A binder for this site on a DNA methyltransferase from Nitrobacteraceae faces a mixed chemical surface: exposed strand backbone, flanked by helices and a loop, with acidic side chains lying among aromatic and aliphatic ones. Polar groups that lose their water on binding need new partners, and nonpolar ones need a complementary shape. All structures and outcomes described here are computed, and none comes from an assay.

The target sequence is: MRGRNEKTIRIARRLRVNQTDAETVLWNRIRNRQIAGHKFARQVPIAGYICDFVCRELSLIVEVDGGQHSASTADAIRDCRLADDGYKVLRFWNNEVLGNIDGVLTTLQAELSDRAARSS

The starting binder, a nanobody, is: QVQLQESGGGLVQAGGSLRLSCAASGRISSISPMGWYRQAPGKEREFVATIAYSGFTNYADSVKGRFTISRDNAKNTVYLQMNSLKPEDTAVYYCAAAGGSYVSVGGYEGDMDYWGQGTQVTVSS

Co-folded model of the target and the binder:
């Protein structure tokens, strides 16, 4: 179906272009093993979902949420499905990432340390 | 099991101050956001303040400039300094903490998974 294929292509292009300023800010601080030596990958498919940032070593997913609204039923279902595959999800709001990146990184470092200690 | 223990409530005259404390114990993540909500008799529970592990805060408009939330991450304890108290501040104050995936600050009580039993604050005129 020509119209479906074109819409799908436009959606895919939009997703690549519409990476938020907050996602970019966080990625620039965690890429290249910058945070406690842990490797993160971005835009990773897990269990049928595209996850913003993934540390496979510690089974940790980090998401930047575009809105200020609370957890939804869809988020709960998604987190449960990802947990079945062994992953924990941490979600940060865009405004906290943009307005308090050092605090976000401190929070993420605390979780990474805790998870690393448990896997030893 | 997670337990939240509030303290510091009581009777105070209008214009006075109180400091509430809430210690979290049990199986709760140290990075969980924590906050305060309040409920006056016959009214819906309402948001007061939240604080993230990072120290990032959010306040209800009705308390901005008068109340200050803080936390001690090492003790997993949150505090609410309440200044310039008014009779309208009279309520049971509840400590709350999130246990889900959200680690950012929000005012929506549906994000909070654990609740204390509450501490009474009464402000006399």
């Amino acid at each position: 179906m020509r119209g479906r294929n074109e819409k799908t292509i436009r959606i895919a292009r939009r997703l690549r272009v519409n990476q938020t300023d907050a996602e970019t800010v966080l990625w620039n601080r965690i890429r290249n093993r910058q945070i406690a030596g842990h490797k993160f990958a971005r835009q990773v498919p897990i269990a049928g979902y595209i996850c913003d940032f993934v540390c496979r070593e510690l089974s940790l997913i980090v998401e930047v949420d575009g809105g200020q609204h609370s957890a939804s039923t869809a988020d709960a279902i998604r987190d449960c499905r990802l947990a079945d595959d062994g992953y924990k999800v941490l979600r940060f709001w865009n405004n906290e990432v943009l307005g308090n990146i050092d605090g976000v990184l401190t929070t993420l470092q605390a979780e990474l340390s805790d998870r690393a200690a448990r896997s030893s | 099991q997670v337990q939240l223990q509030e303290s510091g409530g009581g009777l105070v005259q209008a214009g006075g101050s109180l400091r509430l404390s809430c210690a979290a114990s049990g199986r709760i993540s140290s990075i969980s956001p924590m906050g305060w909500y309040r409920q006056a008799p016959g009214k819906e529970r309402e948001f007061v303040a939240t604080i993230a592990y990072s120290g990032f805060t959010n306040y209800a408009d009705s308390v901005k400039g008068r109340f200050t939330i803080s936390r001690d991450n090492a003790k997993n304890t949150v505090y609410l300094q309440m200044n310039s108290l008014k009779p309208e501040d009279t309520a049971v104050y509840y400590c709350a903490a999130a246990g889900g995936s959200y680690v950012s600050v929000g005012g929506y009580e549906g994000d909070m998974d654990y609740w204390g039993q509450g501490t009474q604050v009464t402000v006399s005129s």

Residues are numbered sequentially along each chain, not by an antibody convention.

## Candidate 1: S101D

The edit under evaluation is S101D, and it gives a predicted looser binder than the starting design, which remains the current lead. In CDR3, Ser101 hydrogen-bonds to the target's Asp79 and Arg91 and pairs with the Arg91 backbone. The variant cannot be placed reliably, perhaps because Asp79 repels the new carboxylate.

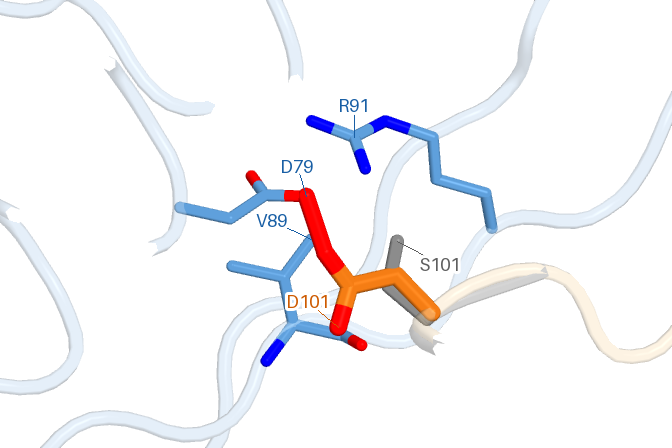
S101D is shown near target Asp79, Val89 and Arg91, with the old side chain gray, the new one orange and target residues blue. Dashes in these pictures mark polar contacts in a single prediction; some don't hold up in repeat predictions, and the text doesn't count them.

## Candidate 2: Y102F

Once Y102F is made, the binder is expected to grip about as tightly as the current lead, which is retained. Without its hydroxyl, this CDR3 ring loses hydrogen bonds to target Asp65 and Asp75 but still rests against Asp65, Arg91 and Trp93. Those bonds may only just repay the cost of desolvating the hydroxyl.

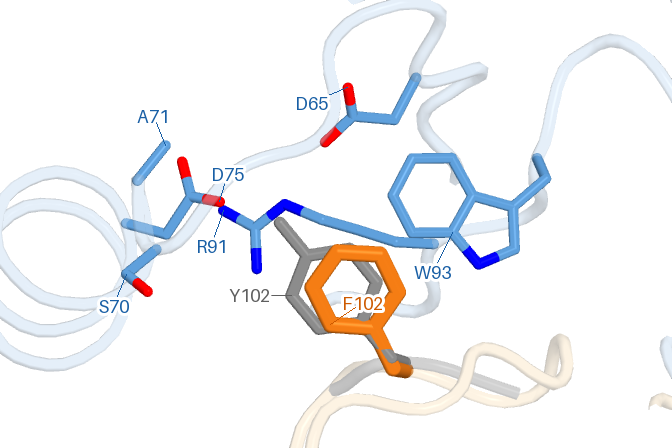
Y102F is shown among target Asp65, Asp75, Arg91 and Trp93.

## Candidate 3: A52N+S104Y

Given A52N+S104Y, the variant is expected to fall far short of the current lead. Ala52 in CDR2 only grazes target Glu96, whereas Ser104 in CDR3 hydrogen-bonds to Glu96 and the Trp93 backbone. No dependable complex emerges. Tyrosine may be too large for the serine's niche, although either edit could be responsible.

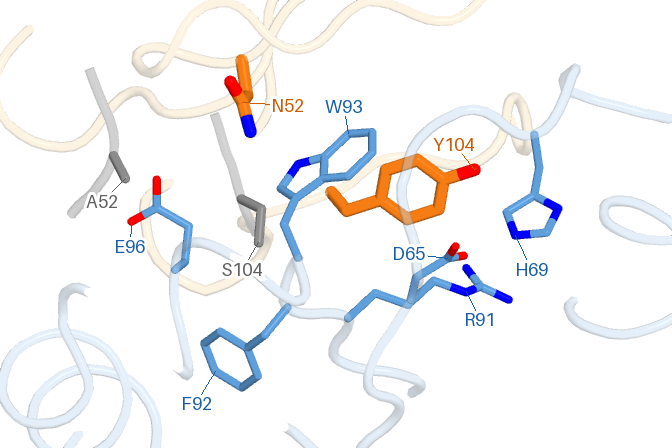
A52N+S104Y is shown near target Arg91, Trp93 and Glu96.

## Candidate 4: I31R

If I31R is made, predicted binding improves, and the edit is carried forward. In CDR1, Ile31 lies against target Leu90, Thr107 and Glu111. Arginine instead runs past Ala110 and forms salt bridges with Glu111 and Asp114, so a long cationic side chain appears to suit this acidic helix face. Elsewhere, binder Phe56 and Asn58 gain contact with target Trp93, while binder Tyr53 loses some packing.

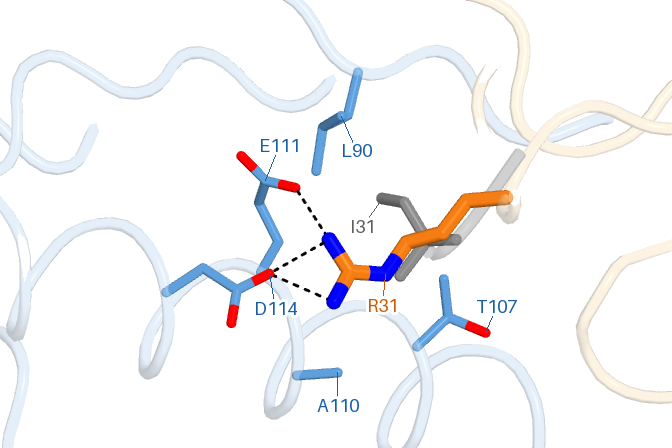
I31R is shown with target Leu90, Ala110, Glu111 and Asp114.

## Candidate 5: S101N+V103G

With S101N+V103G in place, the modelled binder plausibly binds better, and it becomes the current lead. Asn101 preserves the hydrogen bond to target Asp79, Gly103 gives up valine's contact with target Phe92, and both still pair with the Arg91 backbone. New backbone hydrogen bonds link binder Gly100 to target Lys88 and binder Ser104 to target Arg91. CDR3 may now settle closer to the strand, but neither edit can be credited alone.

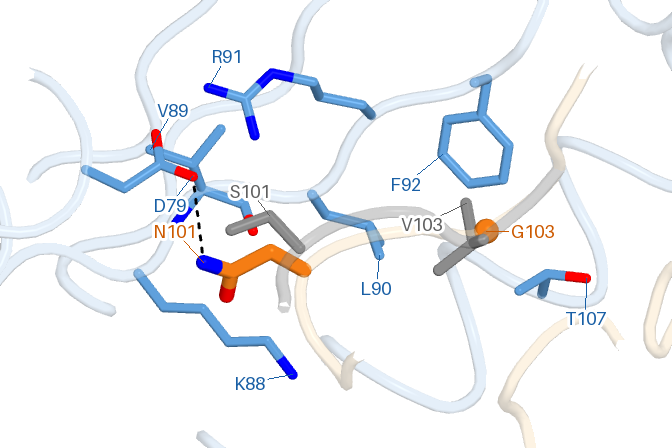
S101N+V103G is shown beside target Asp79, Lys88, Arg91 and Phe92.

## Candidate 6: G103I

Here it is G103I that is evaluated, and the computed result is a looser binder than the current lead. Isoleucine keeps the backbone bond to target Arg91 and adds packing against Leu90, Phe92 and Thr107, but binder Gly100 loses its bond to target Lys88. The added bulk may shift the loop at a cost that the packing does not recover. Glycine stays.

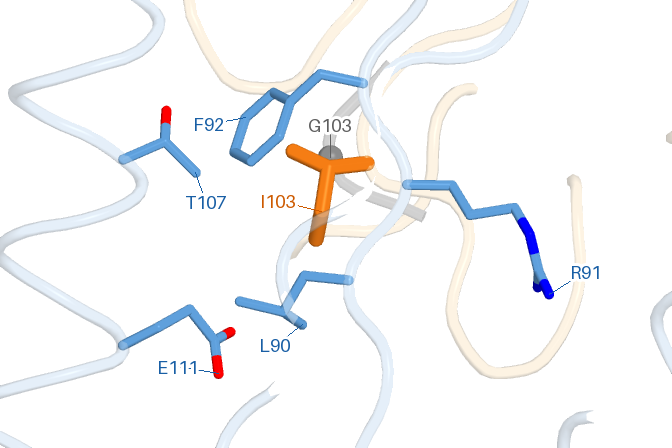
G103I is shown with target Leu90, Arg91, Phe92 and Thr107.

## Candidate 7: S54W

Once S54W is made, the predicted grip is far looser than that of the current lead. Ser54 in CDR2 hydrogen-bonds to target Glu96 and Asn100 and sits against the target's Gly103. The variant has no trustworthy placement; an indole probably cannot fit so close to the helix or reproduce the hydroxyl's bonds.

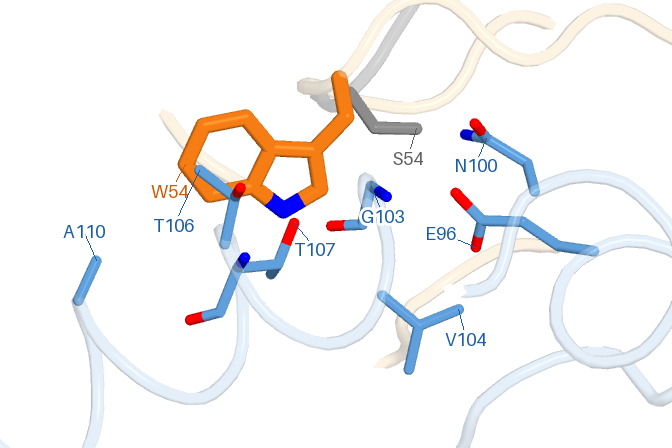
S54W is overlaid on the earlier design's pose, near target Glu96, Asn100 and Gly103.

## Candidate 8: G103Y+S104R

Given G103Y+S104R, binding is expected to fall well below that of the current lead. Both original residues pair with the backbone of target Arg91, and Ser104 also bonds to Trp93 and Glu96. The variant finds no convincing arrangement. Large side chains may prise CDR3 from the strand, though their separate effects are unknown.

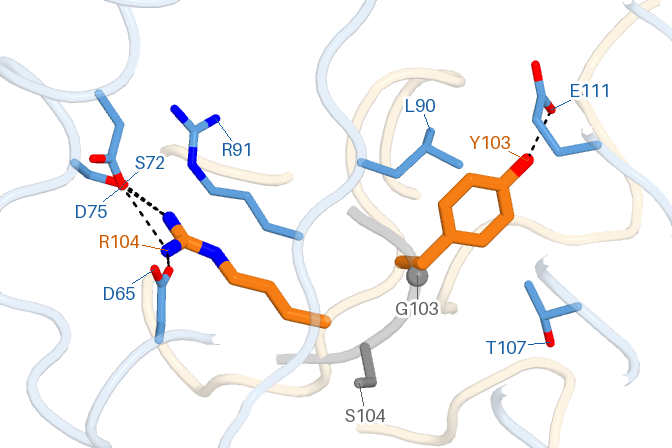
G103Y+S104R is shown near target Asp65, Asp75, Leu90 and Arg91.

## Candidate 9: F56R

If F56R is made, the binder is predicted to bind much worse than the current lead. Phe56 in CDR2 covers target Trp93, Asn95, Glu96 and Asn100, and with arginine the binding mode becomes uncertain. Despite the nearby carboxylate, this patch seems to prefer a flat nonpolar ring to a flexible cation.

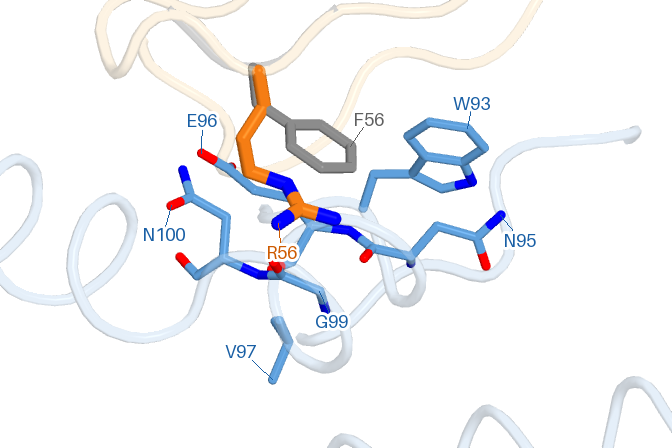
F56R is overlaid on the earlier design's pose, beside target Trp93, Asn95, Glu96 and Asn100.

## Candidate 10: N101P

With N101P in place, computed binding is plausibly far worse than that of the current lead. Asn101 hydrogen-bonds to target Asp79 and the Arg91 backbone. Proline has neither a polar side chain nor an amide hydrogen, and it constrains the backbone, which may explain why no reliable complex is found.

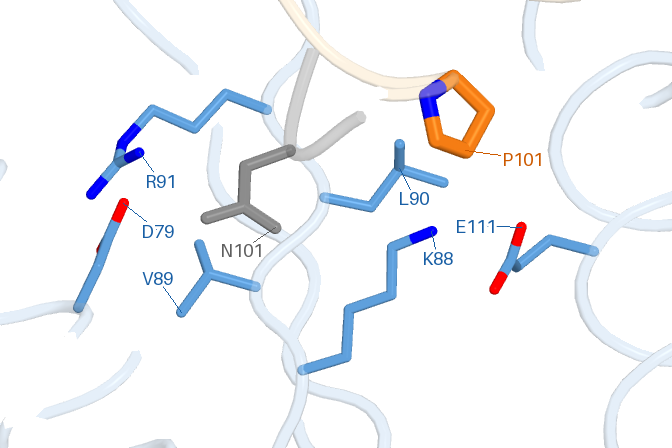
N101P is overlaid on the earlier design's pose, near target Asp79, Val89 and Arg91.

## Candidate 11: N101L+V105F

The pair under evaluation is N101L+V105F, which gives a much looser predicted binder than the current lead. Leucine cannot replace asparagine's hydrogen bond to target Asp79, and phenylalanine enlarges a CDR3 residue that only brushes target Trp93. Either change could account for the loss, and the variant's contacts remain unresolved.

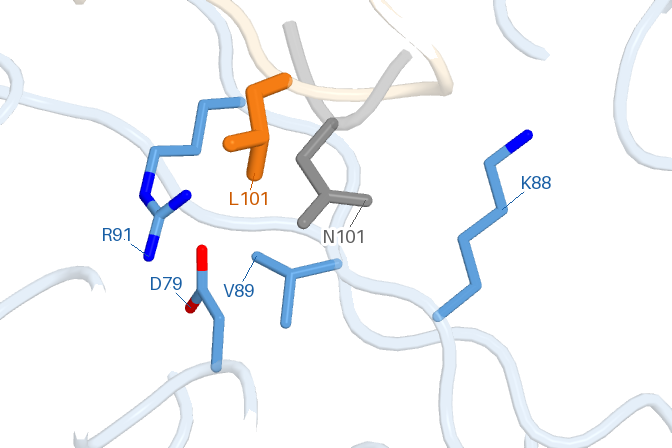
N101L is shown with target Asp79, Lys88, Val89 and Arg91.

## Candidate 12: G103L+S104R

Once G103L+S104R is made, the binder is expected to hold far more loosely than the current lead. The original residues' bonds to target Arg91, Trp93 and Glu96 give way to an ill-defined interface. As with candidate 8, crowding along the strand is a reasonable inference, but the shared S104R edit is not isolated in either case.

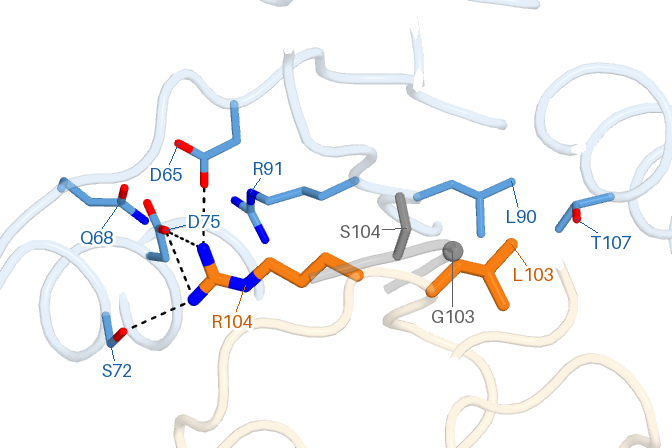
G103L+S104R is shown near target Asp65, Asp75, Leu90 and Arg91.

## Candidate 13: Y53S

Given Y53S, the variant is expected to trail the current lead by a wide margin. Tyrosine and serine at this CDR2 position both make only glancing contact with target Thr107, although binder Asn101 loses its bond to target Asp79. The local contacts do not explain so large a loss; the ring may support the binder's own loops.

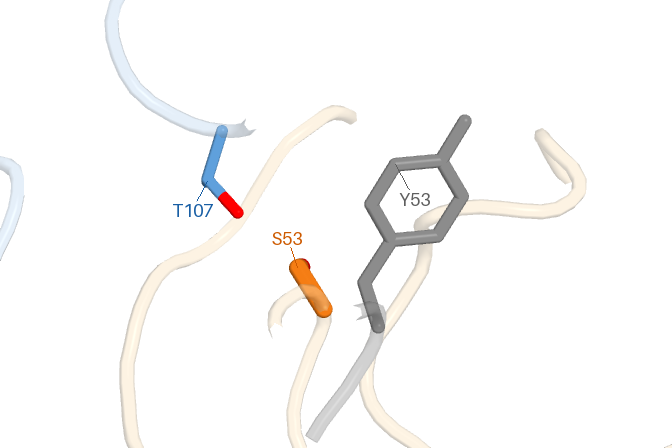
Y53S is shown beside target Thr107.

## Candidate 14: G106R+Y108N

If G106R+Y108N is made, modelled binding is better, and both edits join the current lead. The original CDR3 residues scarcely reach the target. Arg106 now lies against target Gly67 and Trp93 and hydrogen-bonds to Gln68, while Asn108 bonds to the Gly67 backbone. Elsewhere, binder Asn101 trades its bond to target Asp79 for one to the Val89 backbone. Engaging the target loop probably helps, though the edits' shares cannot be separated.

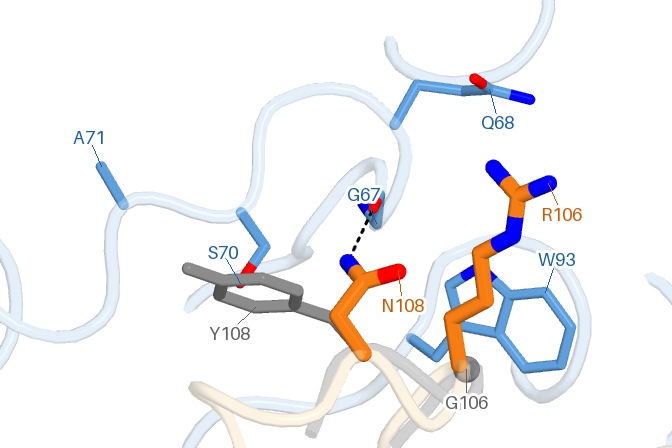
G106R+Y108N is shown with target Gly67, Gln68 and Trp93.

## Candidate 15: A98V+G103V

With A98V+G103V in place, predicted binding is plausibly much worse than that of the current lead. Position 98 in CDR3 makes no lasting target contact as either residue. Val103 keeps its backbone bond and adds packing against target Leu90, Phe92 and Thr107, but binder Phe56 and Asn58 lose touch with target Trp93. Bulk at 103 may shift the binder, or Val98 may reshape the loop from within.

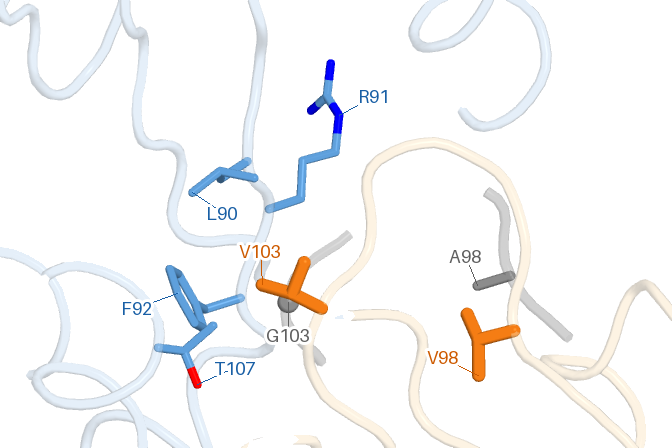
A98V+G103V is shown near target Leu90, Arg91, Phe92 and Thr107.

## Candidate 16: V105L

It is V105L that is evaluated here, and the result is a far looser predicted binder than the current lead. Valine and leucine both merely skim target Trp93, but binder Asn108 loses its bond to target Gly67. A shift in CDR3 is possible, though the contacts hardly account for the size of the effect.

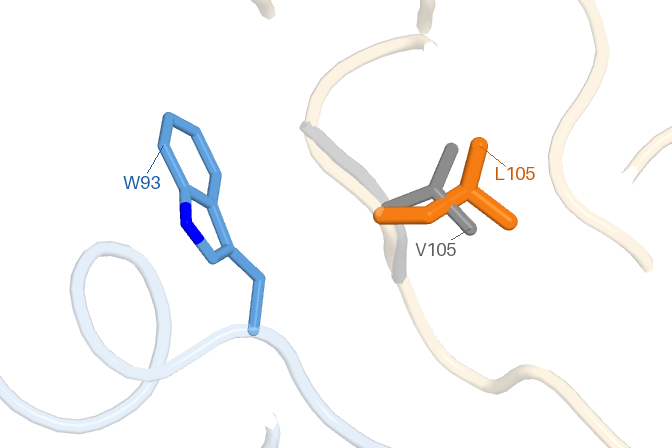
V105L is shown beside target Trp93.

## What the target asks of a binder

The best design is candidate 14, which carries I31R+S101N+V103G+G106R+Y108N. It is predicted to bind far better than the starting design, through a confidently modelled interface.

Its sequence is: QVQLQESGGGLVQAGGSLRLSCAASGRISSRSPMGWYRQAPGKEREFVATIAYSGFTNYADSVKGRFTISRDNAKNTVYLQMNSLKPEDTAVYYCAAAGGNYGSVRGNEGDMDYWGQGTQVTVSS

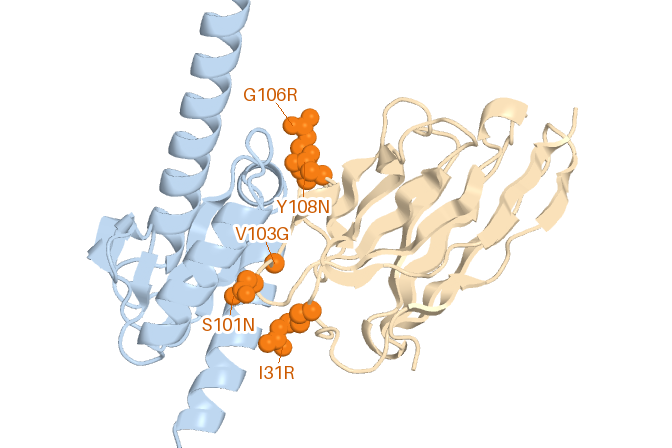
The final complex is shown with the target pale blue, the binder pale orange and side chains that differ from the start as orange spheres.

The predictions favor a CDR3 that pairs its backbone with the target strand at Arg91 and Trp93. On the binder, this means a small neutral polar residue at 101, glycine at 103 and serine at 104, which also bonds to target Glu96. The ring at 102 can be tyrosine or phenylalanine. Around this core, they favor Arg31 facing target Glu111 and Asp114, a small hydroxyl at 54, an aromatic ring at 56, and Arg106 with Asn108 against the target loop at Gly67 and Gln68.

They disfavor aspartate or proline at binder position 101, arginine at 56, and added bulk at 54, at 103 and probably at 104. Extra hydrophobic packing at 103 does not translate into better predicted binding. Binder Tyr53 and Val105 are also best retained, since replacing either carries a large predicted cost even though they hardly touch the target.